Interviewer: One cysteine stands out in the site on this target, arsenate reductase from Pseudomonadota: it sits in a loop, in a neighbourhood rich in arginines. The binder is an 89-residue minibinder. Here are the two starting sequences.
Target: MTSHITLYGLKNCDTMRKAGRWLTQAGLDWQLHDWRRDGVPAALLRELAGKLGWEKLLNRTSQTWRQLPEAERQALLQASGAEAQARALKLMQAHPALIRRPVLQLRTEKEGKTRFLLRFSPETYAEFFAGNNF
Starting binder: QLLKKEKAMKKIDELEKYSSKPSKKRDEAIKDFEDFVSELFEQNPNGFSEKDIQDLMELLDDLFAKIKDDIPGFDYDKFKKEMKDIFKQ

Computed backbone of the complex, before any changes:
């Protein structure tokens, strides 16, 4: 049965290396999607926002957020609903460092299911794969 | 800069491992701070400005305000000074 595991983020980040090492040590085949090398597809970002919420995806603690023009930050902070999501996704597409990382994707062909997990820890990854549906 | 990054990440690991009690809020806040530190090194391969260090100290204060109840007895003043010294070298 075929499963596709993808780890999304920025290649040179320490947490990405830790997540990748865990997956390899668990005997899992996985692929890296580096936002800067491989891009940030709009359809993927919309799917992530739909399943995780744009508020969880957007890292407003990041230095990139602090360096944004004030007008761009305020435009998002004053928006709501679908407008806020659209503005957040546009910012993340333009500035991939705003996307919290890693994002783990598991796609199984048997059920046609795609599952996501945001952030890495050994415990959450172990729980994620222990569900018998990977 | 690689040695400085290794030292900074080791300090953050010490903070992460300080309490064995699970706390998703603490862990997420620490990971956000770790990303910030990684970003500073990526953006500044040749050194840090005074503003960079001030931003780091502000975010470190914000981090501790969020997690202090989850790390009782942790010596924040020592940690903050050691982090500042790493970046000032």
What does the binder face there?

Designer: The cysteine is Cys13, and arsenate reductases are known for using a cysteine to reduce arsenate. Around the site the target shows Arg36, Arg66, Arg100, Arg101 and Arg119, with polar residues such as Thr61, Gln63 and Thr64. The binder lays mainly its second and third helices against this surface. All of this, structures and outcomes alike, is computed by a structure prediction model; no experiment has checked it.

Interviewer: Start with lysine 31 to phenylalanine. In the template, the binder's Lys31, on helix 2, packs against the target's Arg119 and hydrogen-bonds to the backbone of Phe120. Would swapping the template for this variant improve our predicted hit?

Designer: No, the prediction is a large setback, and the template stays. The model settles on no trustworthy placement for Phe31, so there are no new contacts to read. One likely factor is that phenylalanine's side chain cannot make the hydrogen bond that lysine makes.

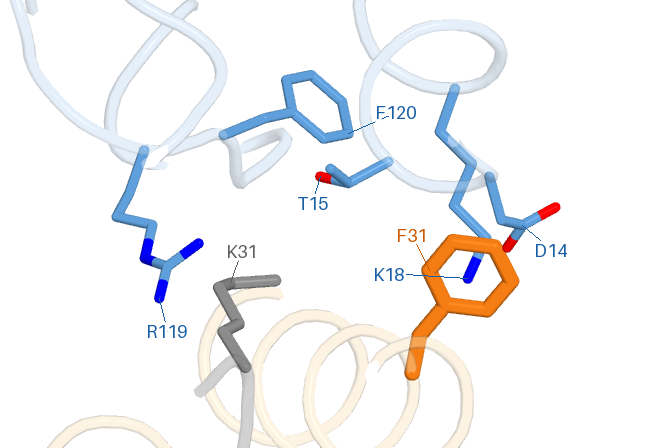
Lysine 31 to phenylalanine, laid onto the earlier design's pose, with the old side chain gray, the new one orange and the target's Asp14, Thr15, Lys18, Arg119 and Phe120 in blue. These views use one predicted model apiece and draw its polar contacts as dashes; a bond that most other predictions lack is treated as absent in the text.

Interviewer: Next, two substitutions together: glutamate 39 to arginine and glutamate 58 to asparagine. Glu39, on helix 2, hydrogen-bonds to the backbone of the target's Gln63 and Thr64 and to Thr64's side chain. Glu58, on helix 3, forms a salt bridge with Arg66. Does the pair improve predicted binding?

Designer: No, it makes predicted binding much worse, so the template holds. Again the interface is not placed with confidence. The pair removes two negative charges from an arginine-rich site, which probably hurts, but the variant cannot say which substitution matters more.

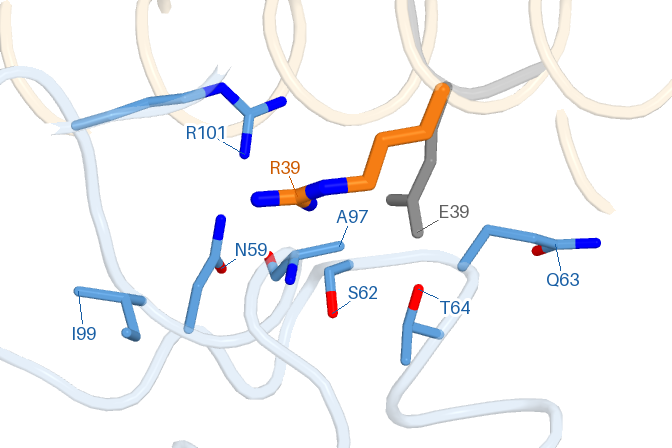
Glutamate 39 to arginine, laid onto the earlier design's pose, with the target's Asn59, Ser62, Gln63, Thr64, Ala97, Ile99 and Arg101.

Interviewer: Now aspartate 32 to isoleucine with aspartate 55 to asparagine. Asp32 packs on the target's Thr61 and bridges to Arg100 and Arg119; Asp55, on helix 3, packs on Arg66 and pairs with its charge. Does this compromise predicted recognition?

Designer: Yes, recognition is badly compromised in the prediction, and the template is kept. No reliable new contacts emerge. Both substitutions discard an acid that faces arginine, a plausible cause, though their effects can't be separated.

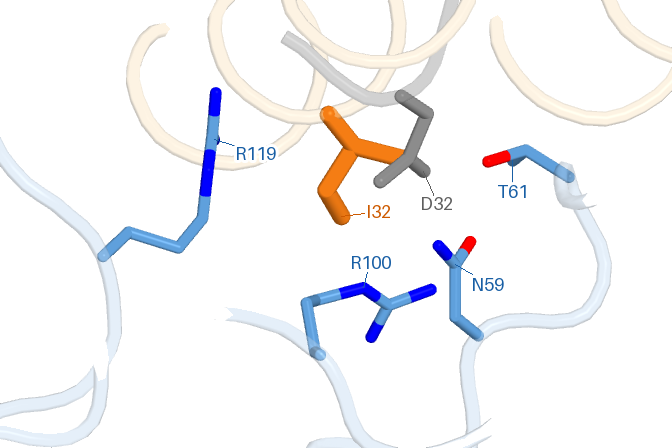
Aspartate 32 to isoleucine, with the target's Asn59, Thr61, Arg100 and Arg119.

Interviewer: Lysine 31 to phenylalanine returns, this time with serine 38 to aspartate. Ser38, also on helix 2, has no steady contact with the target. What binding outcome is expected?

Designer: Probably much improved binding, and this variant becomes the template. Phe31 now packs on Arg119, while Asp38 packs on Cys13 and hydrogen-bonds to the backbone of Asp14. Since the phenylalanine alone fares badly, the aspartate seems to matter in this pairing, perhaps through that new hydrogen bond. Serine 38 to aspartate is not tested alone.

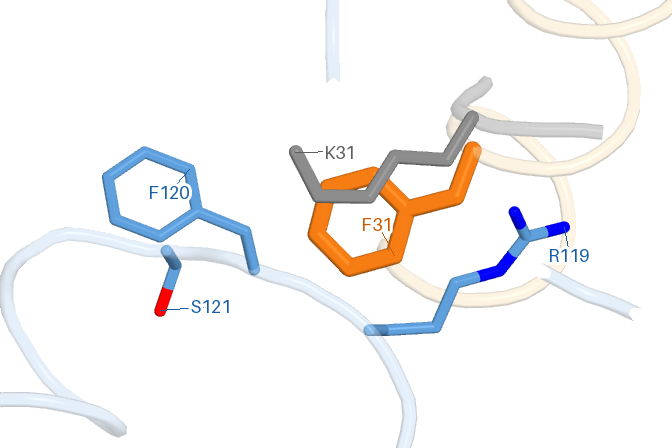
Lysine 31 to phenylalanine, with the target's Arg119, Phe120 and Ser121.

Interviewer: On helix 3, leucine 59 to phenylalanine. Leu59 packs on the target's Thr61. Would this variant improve on the template?

Designer: Yes, a plain predicted improvement, and it is carried forward. Phe59 still packs on Thr61. Elsewhere, Phe31 now reaches Phe120, Phe36 reaches Arg66 and Asp55 reaches Gln63, although Asp13 and Glu34 lose their salt bridges with Lys18. The larger aromatic side chain probably offers more surface for packing.

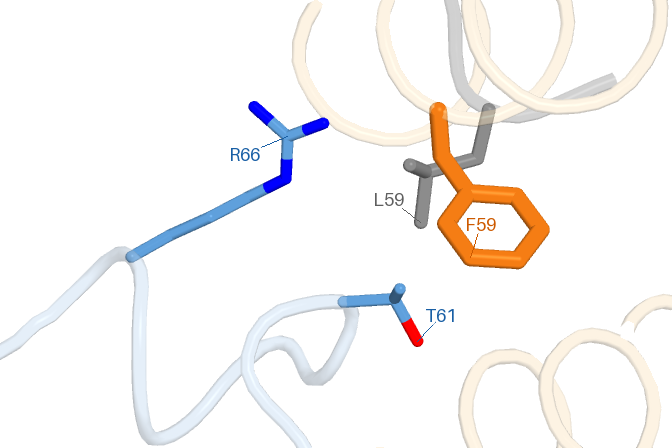
Leucine 59 to phenylalanine, with the target's Thr61 and Arg66.

Interviewer: Aspartate 35 to glutamate lengthens an acid on helix 2 that bridges to the target's Arg119. Does it improve predicted binding?

Designer: No, it's roughly neutral, so the template stays. Glu35 keeps the bridge to Arg119, adds one to Arg101, and hydrogen-bonds to Asn59 and to the backbone of Arg101. The extra contacts bring no clear predicted gain; keeping the negative charge may be what counts.

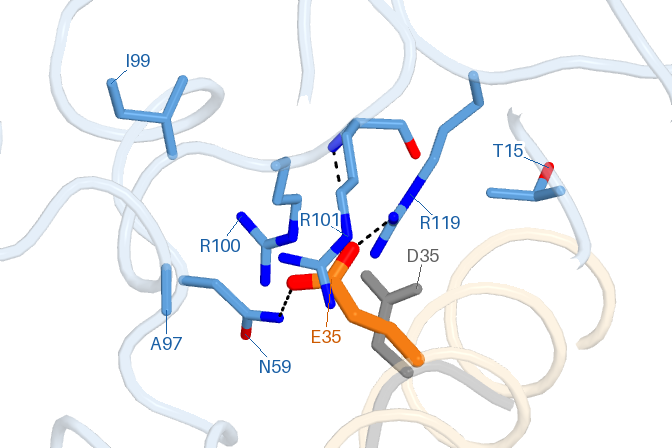
Aspartate 35 to glutamate, with the target's Thr15, Asn59, Ala97, Ile99, Arg100, Arg101 and Arg119.

Interviewer: Then aspartate 35 to asparagine: nearly the same size, but no charge. Does that compromise predicted recognition?

Designer: Yes, severely, and the template is unchanged. Asn35 packs on Arg101 but loses the salt bridge with Arg119, and the binder's Lys5 also loses its bridge to Asp14. Set beside the glutamate variant, this suggests that position 35 needs its negative charge.

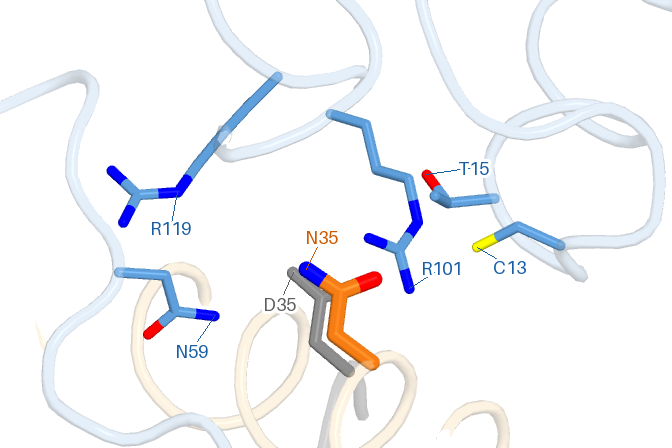
Aspartate 35 to asparagine, with the target's Cys13, Thr15, Asn59, Arg101 and Arg119.

Interviewer: Aspartate 35 to glutamate again, now with glutamate 39 to phenylalanine. Glu39 still hydrogen-bonds to Thr64 and to the backbone of Gln63 and Thr64, and packs on Ser62 and Gln63. What is the expected outcome?

Designer: Probably much diminished binding, so the template remains. The model gives no dependable pose. Because aspartate 35 to glutamate is neutral alone, suspicion falls on phenylalanine 39, whose side chain cannot form those hydrogen bonds.

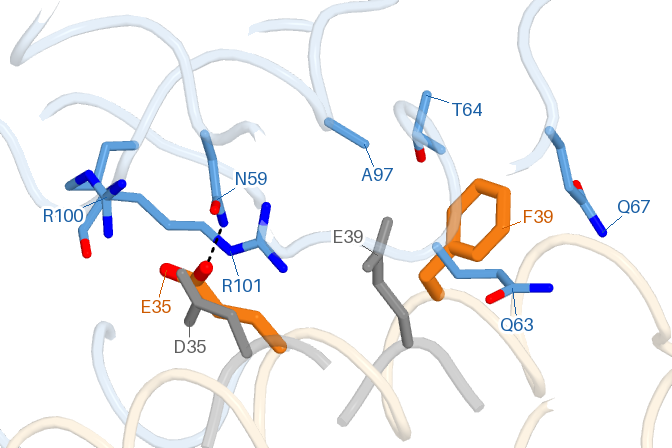
Glutamate 39 to phenylalanine and aspartate 35 to glutamate, with the target's Asn59, Gln63, Thr64, Gln67, Ala97, Arg100 and Arg101.

Interviewer: Glutamate 39 to proline, together with phenylalanine 59 to isoleucine, which trims the aromatic ring packed on Thr61. Would this pair improve our predicted hit?

Designer: No, it's a large predicted setback, and the template stands. Neither new residue is placed confidently. Proline tends to disrupt a helix, and position 39 lies within one; that is the likelier culprit, but the isoleucine's share is unknown.

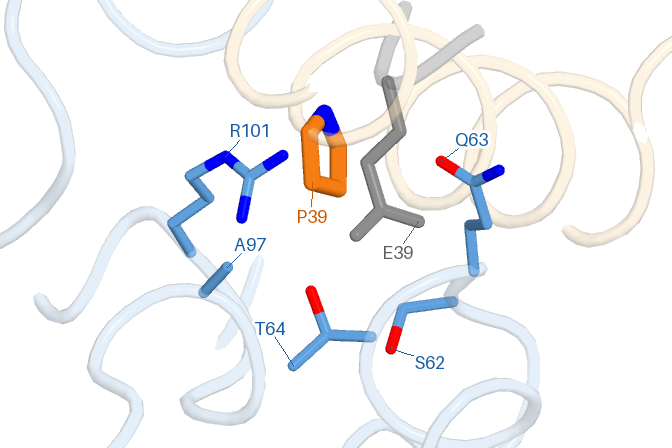
Glutamate 39 to proline, with the target's Ser62, Gln63, Thr64, Ala97 and Arg101.

Interviewer: Phenylalanine 36 to glutamate, on helix 2. Phe36 packs on the target's Ser62, Gln63 and Arg66. With an arginine that close, does an acid improve predicted binding?

Designer: No, it makes predicted binding far worse, and the template is retained. Glu36 does form a salt bridge with Arg66 and a hydrogen bond to the backbone of Gln63. But Lys5 loses its bridge to Asp14, and Glu39 no longer packs on Gln63. The new polar contacts probably don't replace the aromatic packing surface.

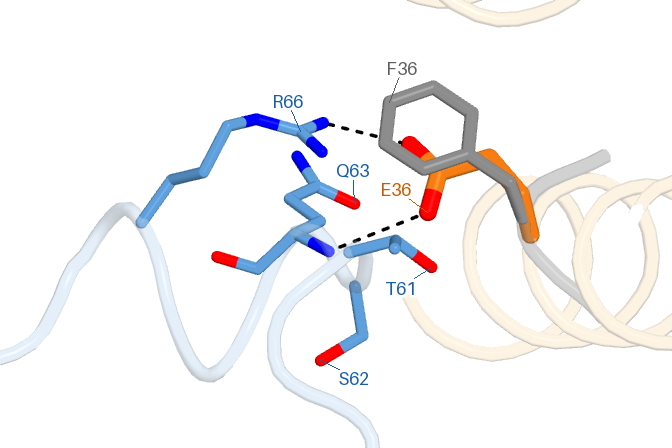
Phenylalanine 36 to glutamate, with the target's Thr61, Ser62, Gln63 and Arg66.

Interviewer: Lysine 5 to aspartate with aspartate 32 to tyrosine. Lys5, on helix 1, bridges to the target's Asp14, and Asp32 bridges to Arg100 and Arg119. Does this compromise predicted recognition?

Designer: Yes, heavily, and the template carries on. No credible new pose appears. The first substitution would set an acid near Asp14 and the second removes an acid near two arginines, so both plausibly hurt; the variant can't divide the blame.

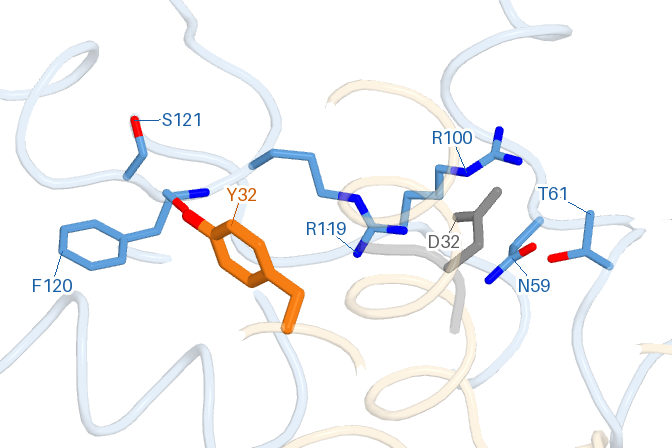
Aspartate 32 to tyrosine, laid onto the earlier design's pose, with the target's Asn59, Thr61, Arg100, Arg119, Phe120 and Ser121.

Interviewer: Aspartate 32 to leucine with glutamine 43 to lysine. Gln43, towards the end of helix 2, hydrogen-bonds to the target's Gln67. What outcome is expected?

Designer: Probably far weaker binding, so the template is kept. Leu32 makes only marginal contact with Thr61 and Arg100, while Lys43 hydrogen-bonds to Gln63 and Thr64. Asp35 and Glu58 also lose their salt bridges with Arg119 and Arg66. Leucine cannot pair with the arginines as aspartate does, a likely part of the loss, but the lysine may contribute.

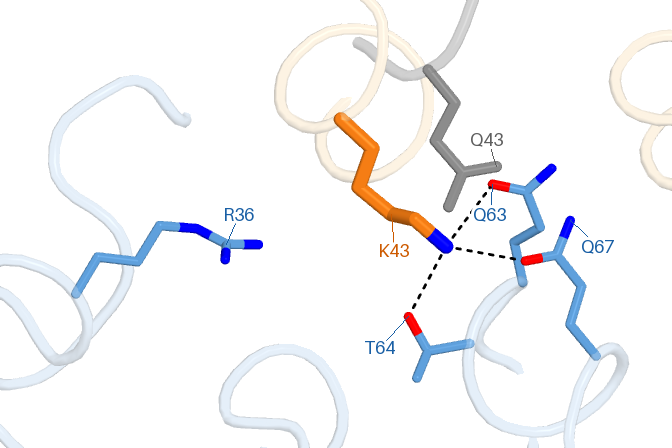
Glutamine 43 to lysine, with the target's Arg36, Gln63, Thr64 and Gln67.

Interviewer: Glutamine 43 to leucine with glutamate 58 to glutamine. Glu58 still holds its bridge to Arg66. Would this variant beat the template?

Designer: No, a plain predicted setback, and the template stays. Leu43 only grazes Gln63 and Thr64, and Gln58 does little more with Arg66. Losing a hydrogen bond at one position and a charge at the other probably explains it, in unknown proportions.

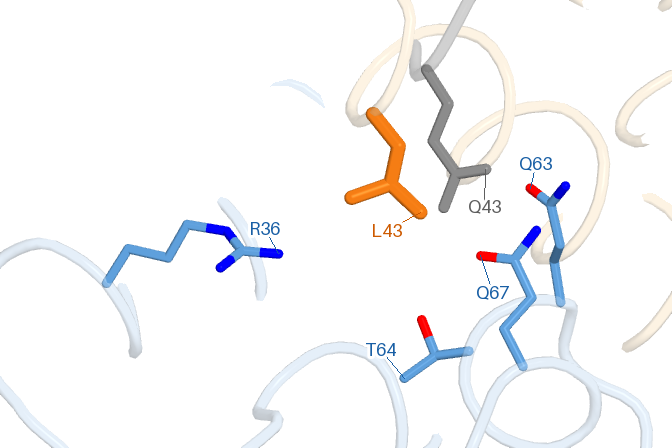
Glutamine 43 to leucine, with the target's Arg36, Gln63, Thr64 and Gln67.

Interviewer: Lysine 66 to leucine, on helix 3. Lys66 has only a slight contact with Thr61. Does the substitution improve predicted binding?

Designer: No, it's roughly neutral, and the template is unchanged. Leu66 has no steady contact with the target. Little is lost, probably because little is there to lose.

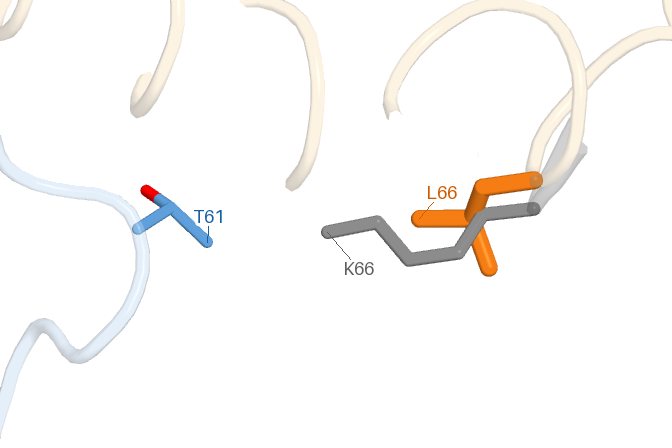
Lysine 66 to leucine, with the target's Thr61.

Interviewer: Aspartate 38 to arginine. Asp38 packs on Cys13, but its negative charge lies close to that of the target's Asp14. Does reversing the charge compromise predicted recognition?

Designer: Yes, very strongly, and the template keeps its aspartate. Arg38 has no confident placement, so the contacts don't explain the result. Opposite charges near Asp14 look attractive on paper, but arginine is also much bulkier, which may be a problem here.

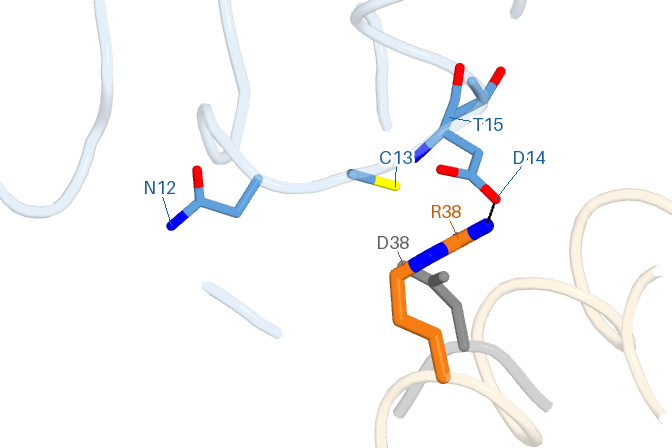
Aspartate 38 to arginine, with the target's Asn12, Cys13, Asp14 and Thr15.

Interviewer: Phenylalanine 31 to arginine. Phe31 packs on Arg119 and Phe120. What is the expected outcome?

Designer: Probably unchanged binding, so the template remains. Arg31 still packs on Arg119 but loses Phe120. Lys5 gives up its bridge to Asp14, while Glu34 gains one to Lys18. These changes may offset one another; either way, position 31 seems not to require an aromatic ring.

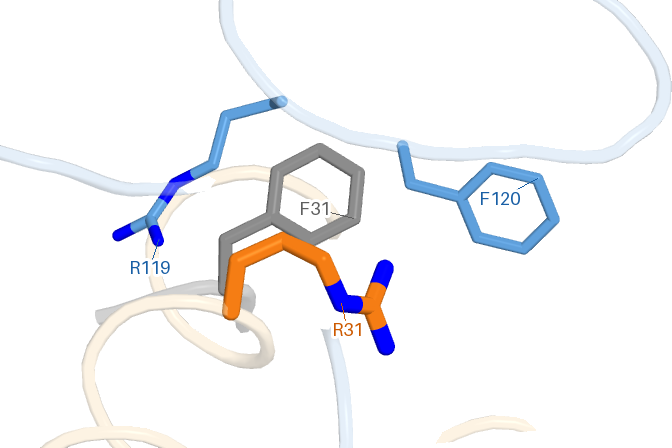
Phenylalanine 31 to arginine, with the target's Arg119 and Phe120.

Interviewer: Glutamine 43 to lysine again, with methionine 83 to isoleucine. Met83, on helix 4, has no steady contact with the target. Would this improve our predicted hit?

Designer: No, a large predicted setback, and the template stands. Lys43 hydrogen-bonds to Thr64 and Gln67, and Ile83 touches nothing steadily. Asp55 loses Gln63, and Glu58 loses its bridge to Arg66. Extra positive charge in an arginine-rich site may be unfavourable, but a contribution from isoleucine 83 can't be excluded.

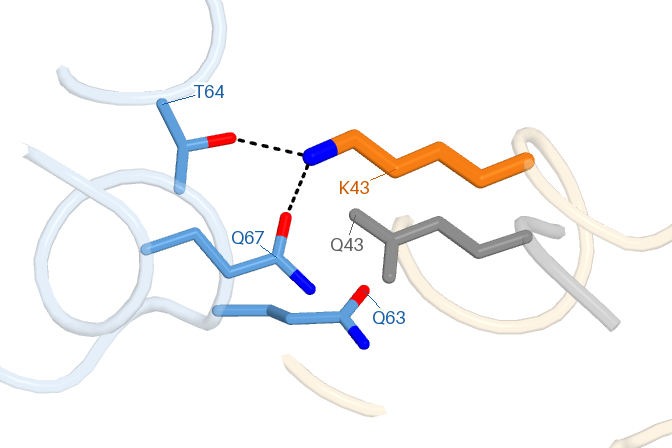
Glutamine 43 to lysine, with the target's Gln63, Thr64 and Gln67.

Interviewer: So which design comes out best?

Designer: The one combining phenylalanine 31, aspartate 38 and phenylalanine 59, predicted to be far better than the start.
Best design: QLLKKEKAMKKIDELEKYSSKPSKKRDEAIFDFEDFVDELFEQNPNGFSEKDIQDLMEFLDDLFAKIKDDIPGFDYDKFKKEMKDIFKQ

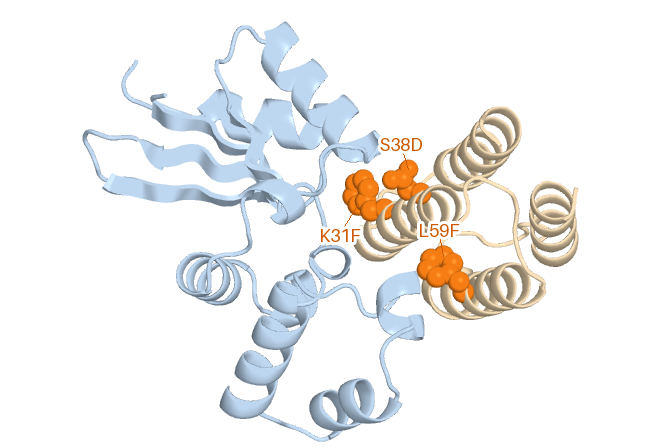
The whole complex, with the target pale blue, the binder pale orange and the side chains that differ from the start shown as orange spheres.

Interviewer: What does this target want from a binder?

Designer: The predictions favor acids facing its arginines. Position 35 gives the clearest case: aspartate and glutamate do equally well, while asparagine fails. Asp32, facing Arg100 and Arg119, fits the same pattern, as does Glu58 facing Arg66, but their replacements are tested only in pairs, so those lessons are less certain.

Position 36 favors an aromatic packing surface over an acid, even beside Arg66. Position 59 favors phenylalanine over leucine. Position 39 favors glutamate, which hydrogen-bonds around Gln63 and Thr64; arginine, phenylalanine and proline all appear in failing pairs. Gln43 also looks worth keeping, with the same caution about pairs.

Near Cys13, aspartate 38 is favored and arginine is not. Position 31 is more tolerant: phenylalanine and arginine score alike in the improved design, yet phenylalanine fails in the original one, so context matters. Position 66 tolerates change too.

What to avoid, then, is stripping acids away from the arginines, putting a charge where Phe36 packs, or judging a substitution by its new contacts alone. Glutamate 36 gains a salt bridge and is still predicted to bind far worse.